# Fitting a Minibinder to a MurT C-Terminal Domain

The surface covered by this binder is a patch of short helices and loops, where tryptophan, tyrosine and aliphatic side chains lie among charged ones. It belongs to the lipid II isoglutaminyl synthase (glutamine-hydrolyzing) subunit MurT C-terminal domain-containing protein of Kibdelosporangium phytohabitans. Every structure and binding outcome here is computed, and none is measured.

Target: MGCPPDPAADRIGTIAHVAGRYAIHQYGERSARLIPAKNPASWTEAIELARAEREPVVLAVNSRQADGNDMSWLWDVEFERLAGGNVTVTGERATPLAVRLRYANVRFRAEPDPVLAITNSGPGRPNVLADYTAFQSIRARGRNGAQ

Starting binder, 89 residues: MKEEVKEQFKVLLEAVKFGLDDNLNLAKRAVFELSKLYSKYKKTENIEFLYKFIEKLFEIVKLAYTDKEKAKEKLDKIYEEFLKEIENA

A model of the two together, with the target as the first chain:
């Protein structure tokens, strides 16, 4: 019995591509999965992956020039899908992110230091959803979990 | 008006104020979202009287692109009244 060549090959390639975006890093005694997101579609994808795992979620937004300095994109992301989750907000632009989450009726904690957001996130392995500059900064402060 | 909807109005008004100071595109989007929220609830919540505040916010944000400090002054003049009307709706 043979697999259909297009659907099976496409699924395997898609899974490998998505898995390749996930990096595990260590912060103290905690590990965290770092998930970079660069546009509303990738933010929505990252939210769905994090929601499916039921792990703590850390949302990190710096929104510097490299990320785009326009904050209106927050309203193009369905943050409502995080309702009922364990959510912490961090990053340089945590304030407008917190406003967006309040609008979505998503409960959250604010923690200005993204490493503390990770280590204080409670039981489990947090998924850190971050824009480009937050991702790079958080990654630089961690250790590669593949060790 | 249900407390959850009141909170949504208040949060969007806060976003306008924050955006005027920090990010005009955020302020513009927040007023647009306020208009959408108003349209969704205007008949079921008897809030037609809030429309005048939303109109003023559109004009304030438009002004902010050419005169941010004057726009902030105009917002300050209506901000507490708008909050009060939302709360009492």
């Amino acid at each position: 019995m043979g697999c259909p060549p297009d659907p099976a090959a496409d699924r395997i390639g898609t899974i490998a591509h998505v898995a390749g975006r996930y990096a595990i890093h260590q912060y103290g005694e905690r590990s965290a999965r770092l998930i970079p997101a660069k546009n509303p579609a990738s933010w929505t994808e990252a939210i769905e992956l994090a929601r499916a795992e039921r792990e703590p979620v850390v949302l990190a937004v710096n929104s510097r020039q490299a990320d785009g300095n326009d904050m209106s994109w927050l309203w193009d992301v369905e943050f409502e899908r995080l309702a009922g989750g364990n959510v912490t907000v961090t990053g340089e632009r945590a304030t407008p992110l917190a406003v967006r989450l309040r609008y979505a009726n998503v409960r959250f904690r604010a923690e200005p230091d993204p490493v503390l957001a990770i280590t204080n996130s409670g039981p489990g392995r947090p998924n850190v959803l971050a824009d480009y500059t937050a991702f790079q900064s958080i990654r630089a402060r961690g250790r590669n979990g593949a060790q | 008006m249900k407390e959850e909807v009141k909170e949504q109005f208040k949060v969007l008004l806060e976003a306008v104020k924050f955006g005027l100071d920090d990010n005009l595109n955020l302020a513009k989007r927040a007023v647009f979202e306020l208009s959408k929220l108003y349209s969704k609830y205007k008949k079921t919540e008897n809030i037609e009287f809030l429309y005048k505040f939303i109109e003023k916010l559109f004009e304030i944000v438009k002004l902010a692109y050419t005169d941010k400090e004057k726009a902030k002054e105009k917002l300050d003049k209506i901000y507490e009244e708008f909050l009060k009307e939302i709360e009492n709706a």

The binder meets the target with its first two helices and their connecting loop. Each variant is compared with the parent sequence, the best design up to that point.

## 1. N25T+R29Q

N25T+R29Q, in helix 2, is predicted to destabilize the complex severely. In the parent, N25 hydrogen-bonds to target D70, while R29 lies against target S72 and W75, bonds to the W75 backbone and forms a salt bridge with D76. Glutamine cannot supply that charge, but the model finds no reliable placement for the variant, and the two effects cannot be separated.

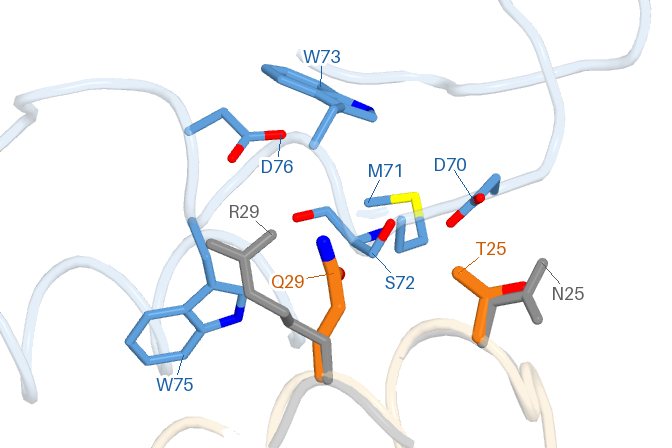
N25T+R29Q overlaid on the parent's pose near target D70, W75 and D76, with old side chains gray, new ones orange and target residues blue. Only one of the repeated predictions is pictured each time, with dashes for its possible hydrogen bonds; a bond that most other predictions lack is treated as absent in the text.

## 2. F18V

F18V, in helix 1, gives a better predicted binder. Valine keeps phenylalanine's contacts with target T95 and P96, and binder E14 now reaches target V99. The smaller hydrophobic group may let the helix settle closer. F18V enters the parent sequence.

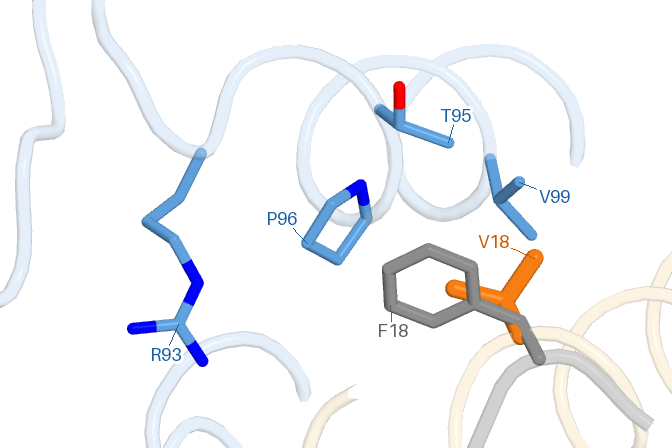
F18V beside target T95, P96 and V99.

## 3. L26H

With L26H, in helix 2, the design is less likely to bind, by the model. Leucine touches target M71; histidine adds P96 and W75, hydrogen-bonding to the latter. Binder A15 and D22 also gain contacts, but R29 loses its hold on target S72 and the W75 backbone. A polar ring may suit this largely hydrophobic site poorly, despite touching more of it.

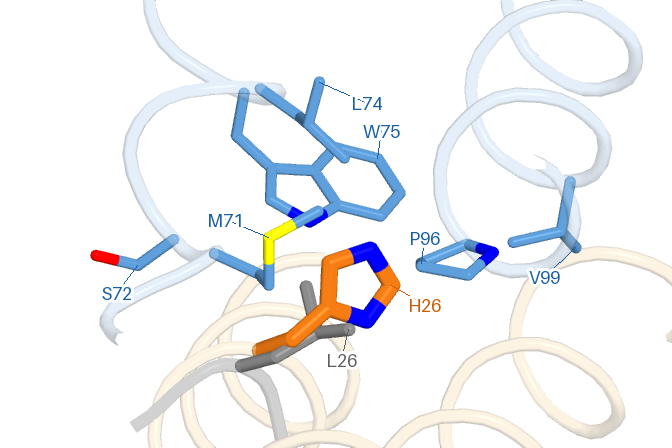
L26H among target M71, W75 and P96.

## 4. E33Y

E33Y, further along helix 2, yields a far poorer predicted binder. The glutamate rests against target W75, and although tyrosine might seem a natural partner for an indole, no trustworthy complex emerges. The original contact does not explain so large a loss.

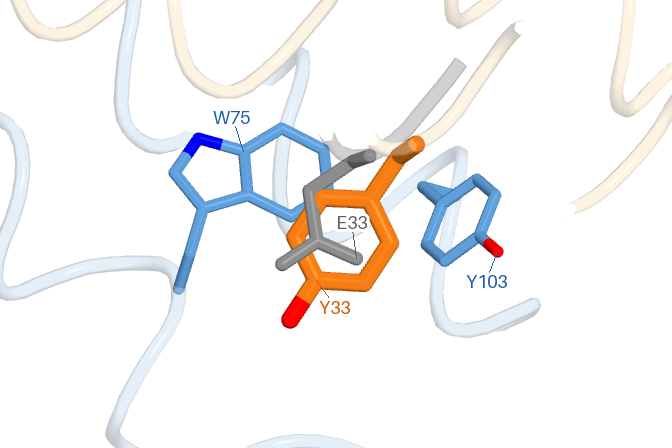
E33Y near target W75 and Y103.

## 5. L26I

L26I is predicted to destabilize the complex greatly. Isoleucine retains target M71 and adds P96, but binder N23 loses a hydrogen bond to the M71 backbone. Branching next to the main chain may disturb the fit of the adjacent binder loop, though the contact changes are small for such an effect.

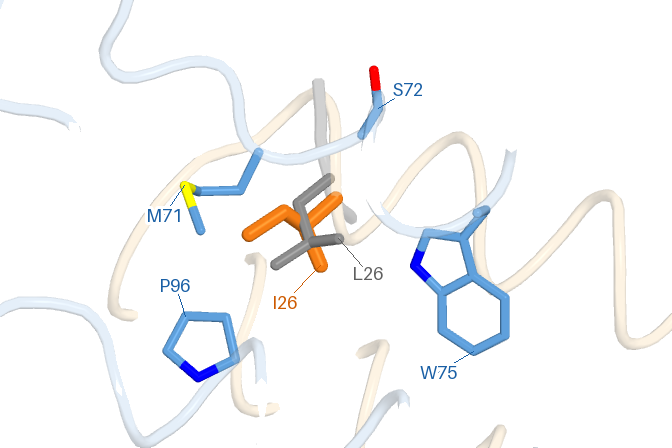
L26I beside target M71 and P96.

## 6. E14K+S35N

E14K+S35N makes binding much less likely, by the model. In helix 1, E14 pairs with target R102 and touches V99, whereas lysine merely grazes V99. The binder shifts, and its R29 loses the bond to the target W75 backbone. Position 35, in helix 2, makes no consistent contact with either side chain. Charge reversal opposite an arginine is the likelier cause, although it is not tested alone.

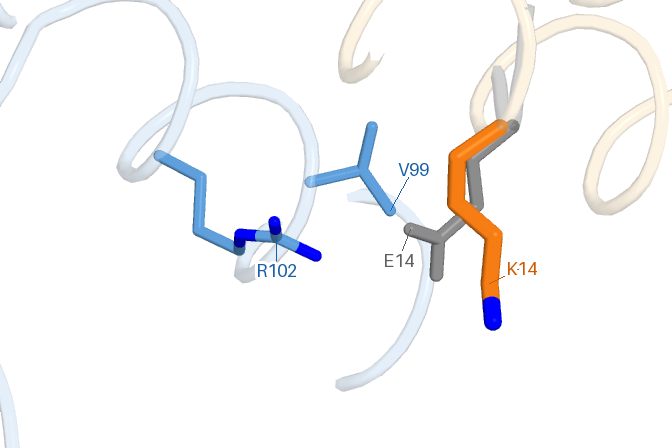
E14K opposite target V99 and R102.

## 7. L12S+N25Y

L12S+N25Y is a much poorer predicted binder, with no dependable docking. In helix 1, L12 lies against target W75 and Y103, a span that small, polar serine is unlikely to cover. Tyrosine also adds bulk where N25 meets target D70. Either mutation could be responsible.

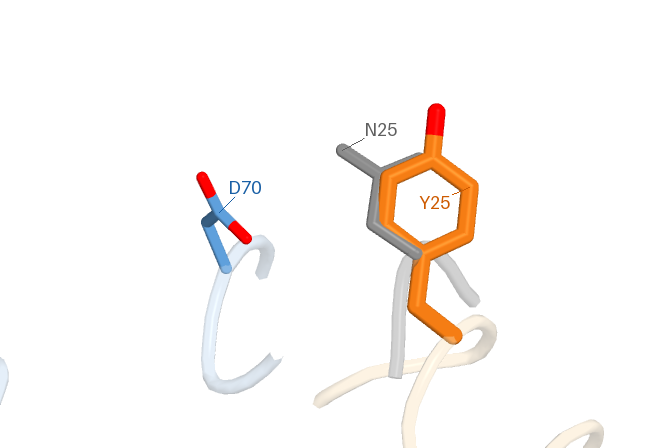
N25Y next to target D70.

## 8. R29W

R29W is predicted to destabilize the complex sharply, leaving the binder's position unresolved. Arginine offers both a long chain to lay against target W75 and a positive charge for D76. Tryptophan, like the glutamine in variant 1, lacks that charge, which suggests that the salt bridge matters.

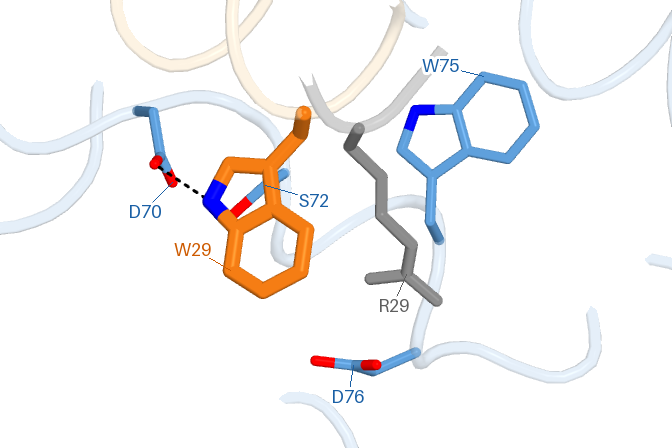
R29W near target S72, W75 and D76.

## 9. N25L

N25L leaves predicted binding about the same. Leucine touches target D70 as asparagine does, and binder L26 gains contact with target P96. Position 25 apparently need not be polar, but the parent keeps asparagine.

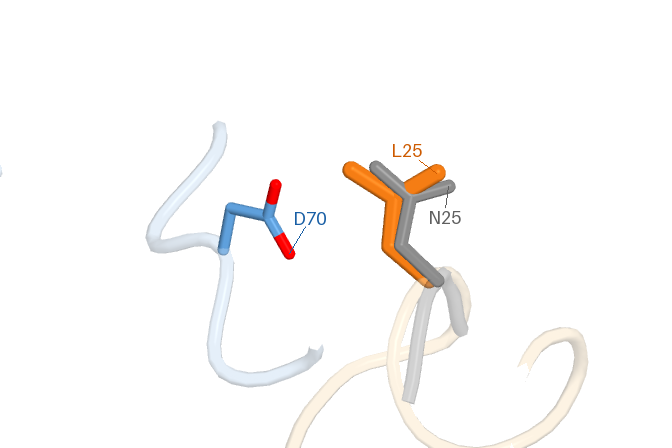
N25L next to target D70.

## 10. Q8F

Q8F, in helix 1, makes the design neither more nor less likely to bind, by the model. Both side chains lie against target Y103, so an aromatic partner brings no evident advantage over glutamine. The mutation is not kept.

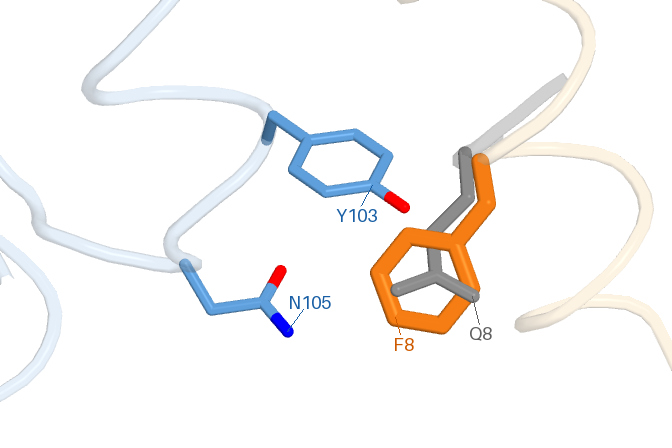
Q8F near target Y103 and N105.

## 11. E7Q

Predicted stability is essentially unchanged by E7Q, in helix 1. Although E7 forms a salt bridge with target R102 in the starting design, it only brushes that residue in the current parent, and glutamine makes no lasting contact. This charge seems dispensable. The parent stays as it is.

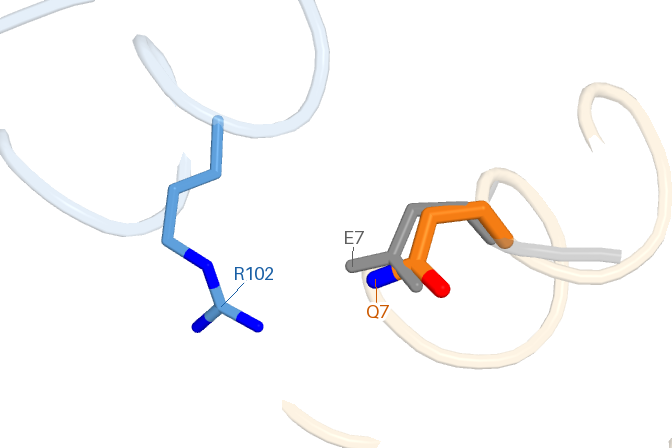
E7Q near target R102.

## 12. Q8L

Q8L is predicted to stabilize the complex. The partner is still target Y103, so the contacts alone do not explain the gain. Leucine favors helices and may fit the ring better than either polar glutamine or bulkier phenylalanine. The parent now carries F18V+Q8L.

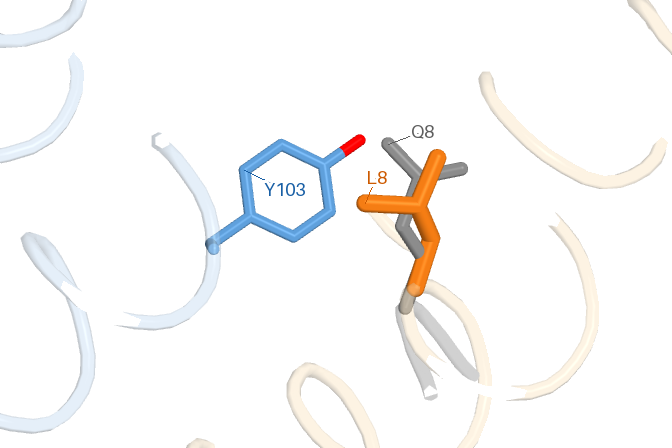
Q8L against target Y103.

## 13. E7R+N23L

E7R+N23L is far less likely to bind, by the model, which cannot place it with confidence. N23, in the binder's loop, touches target D70 and M71 and hydrogen-bonds to the backbone of N69 and M71. A leucine side chain cannot make those bonds, while arginine at position 7 puts a like charge near target R102. The loss cannot be assigned to either alone.

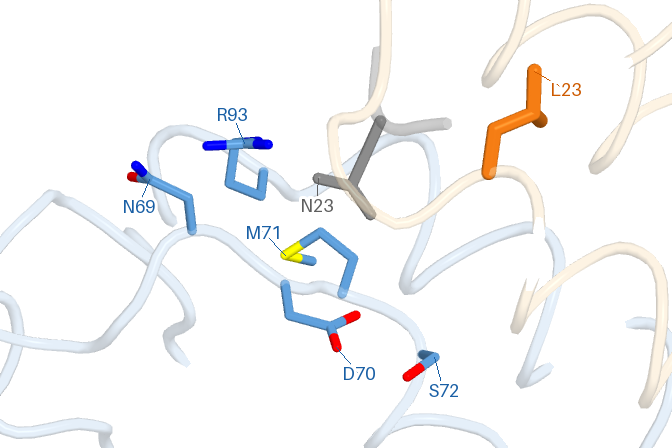
N23L overlaid on the parent's pose near target N69, D70 and M71.

## 14. N23S

N23S gives a comparable predicted binder. Serine gives up the packing and the bond to target N69 but keeps a hydrogen bond to the M71 backbone, which may be all this position requires. The parent retains N23.

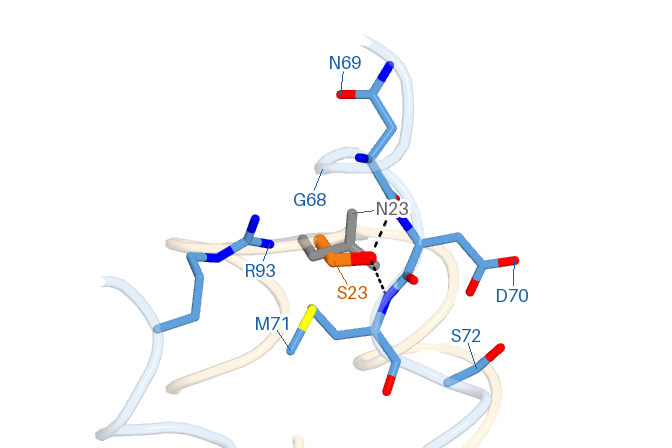
N23S beside target N69, D70 and M71.

## 15. E33S

E33S is predicted to destabilize the complex heavily, and no credible arrangement is found. Serine is probably too short to reach target W75 as glutamate does. Since the larger tyrosine also fares badly, glutamate's particular shape or charge may matter, but the contacts do not show which.

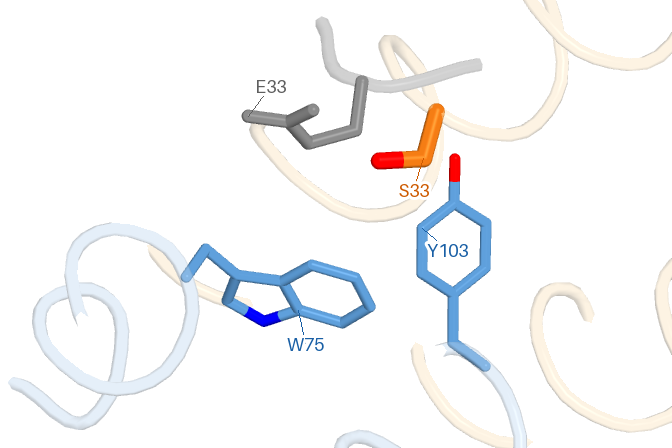
E33S near target W75 and Y103.

## 16. L8F+L12F

L8F+L12F produces a much poorer predicted binder, with no well-defined complex. Both leucines meet target Y103, and L12 also meets W75. Two rings a helical turn apart may crowd this surface. Phenylalanine is tolerated at position 8 in variant 10, which casts suspicion on L12F or on the combination.

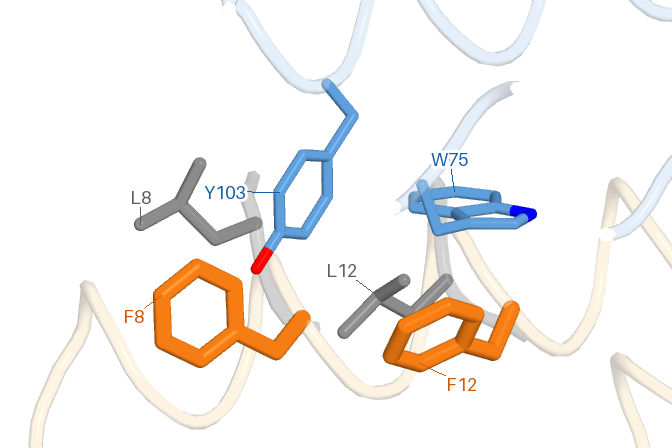
L8F+L12F facing target W75 and Y103.

## 17. D22E+L26F

D22E+L26F is more likely to bind, by the model. At the end of helix 1, the longer glutamate preserves the salt bridge to target R93 and adds contact with P96. Where L26 touches target M71 and P96, phenylalanine also reaches L74, W75 and V99, and there is a backbone hydrogen bond with W75.

Binder A15 now meets target W75 and V99, and binder A30 meets W75. These gains come with the loss of N23's contact with target D70 and R29's bond to the W75 backbone. A flat, nonpolar ring plausibly fills the site better than histidine or isoleucine, but neither mutation is tested alone. Both are kept.

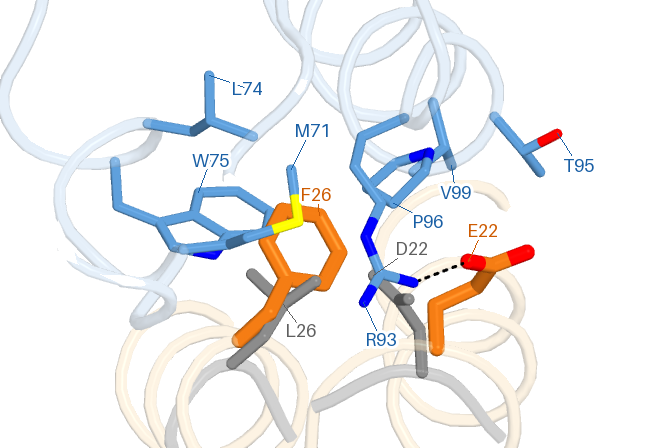
D22E+L26F among target M71, L74, W75, R93, P96 and V99.

## The resulting design

The best design carries Q8L+F18V+D22E+L26F. It is a far better predicted binder than the starting sequence, and its interface is modelled with confidence.

Final binder: MKEEVKELFKVLLEAVKVGLDENLNFAKRAVFELSKLYSKYKKTENIEFLYKFIEKLFEIVKLAYTDKEKAKEKLDKIYEEFLKEIENA

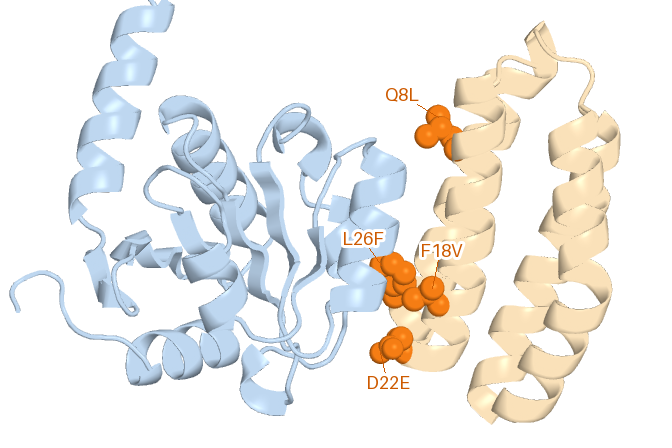
The final complex, with the target pale blue, the binder pale orange and side chains that differ from the start as orange spheres.

## What this target wants from a binder

The predictions favor hydrophobic side chains sized to their sites: binder L8 and L12 against target Y103 and W75, a compact V18 over T95 and P96, and F26, introduced with E22, among M71, L74, W75, P96 and V99. Binder V11, A15 and A30 complete this surface.

Around it, they favor complementary charges, with binder E14 facing target R102, E22 facing R93 and R29 facing D76. Binder E33 is best left beside target W75, and position 23 appears to suit a small polar residue that can bond to the M71 backbone. Positions 7 and 25 tolerate glutamine and leucine, respectively.

The predictions disfavor replacing R29 or E33 and placing histidine or isoleucine at position 26. Positive charges near target R102 and departures from leucine at position 12 also look risky, though that evidence comes only from paired mutations.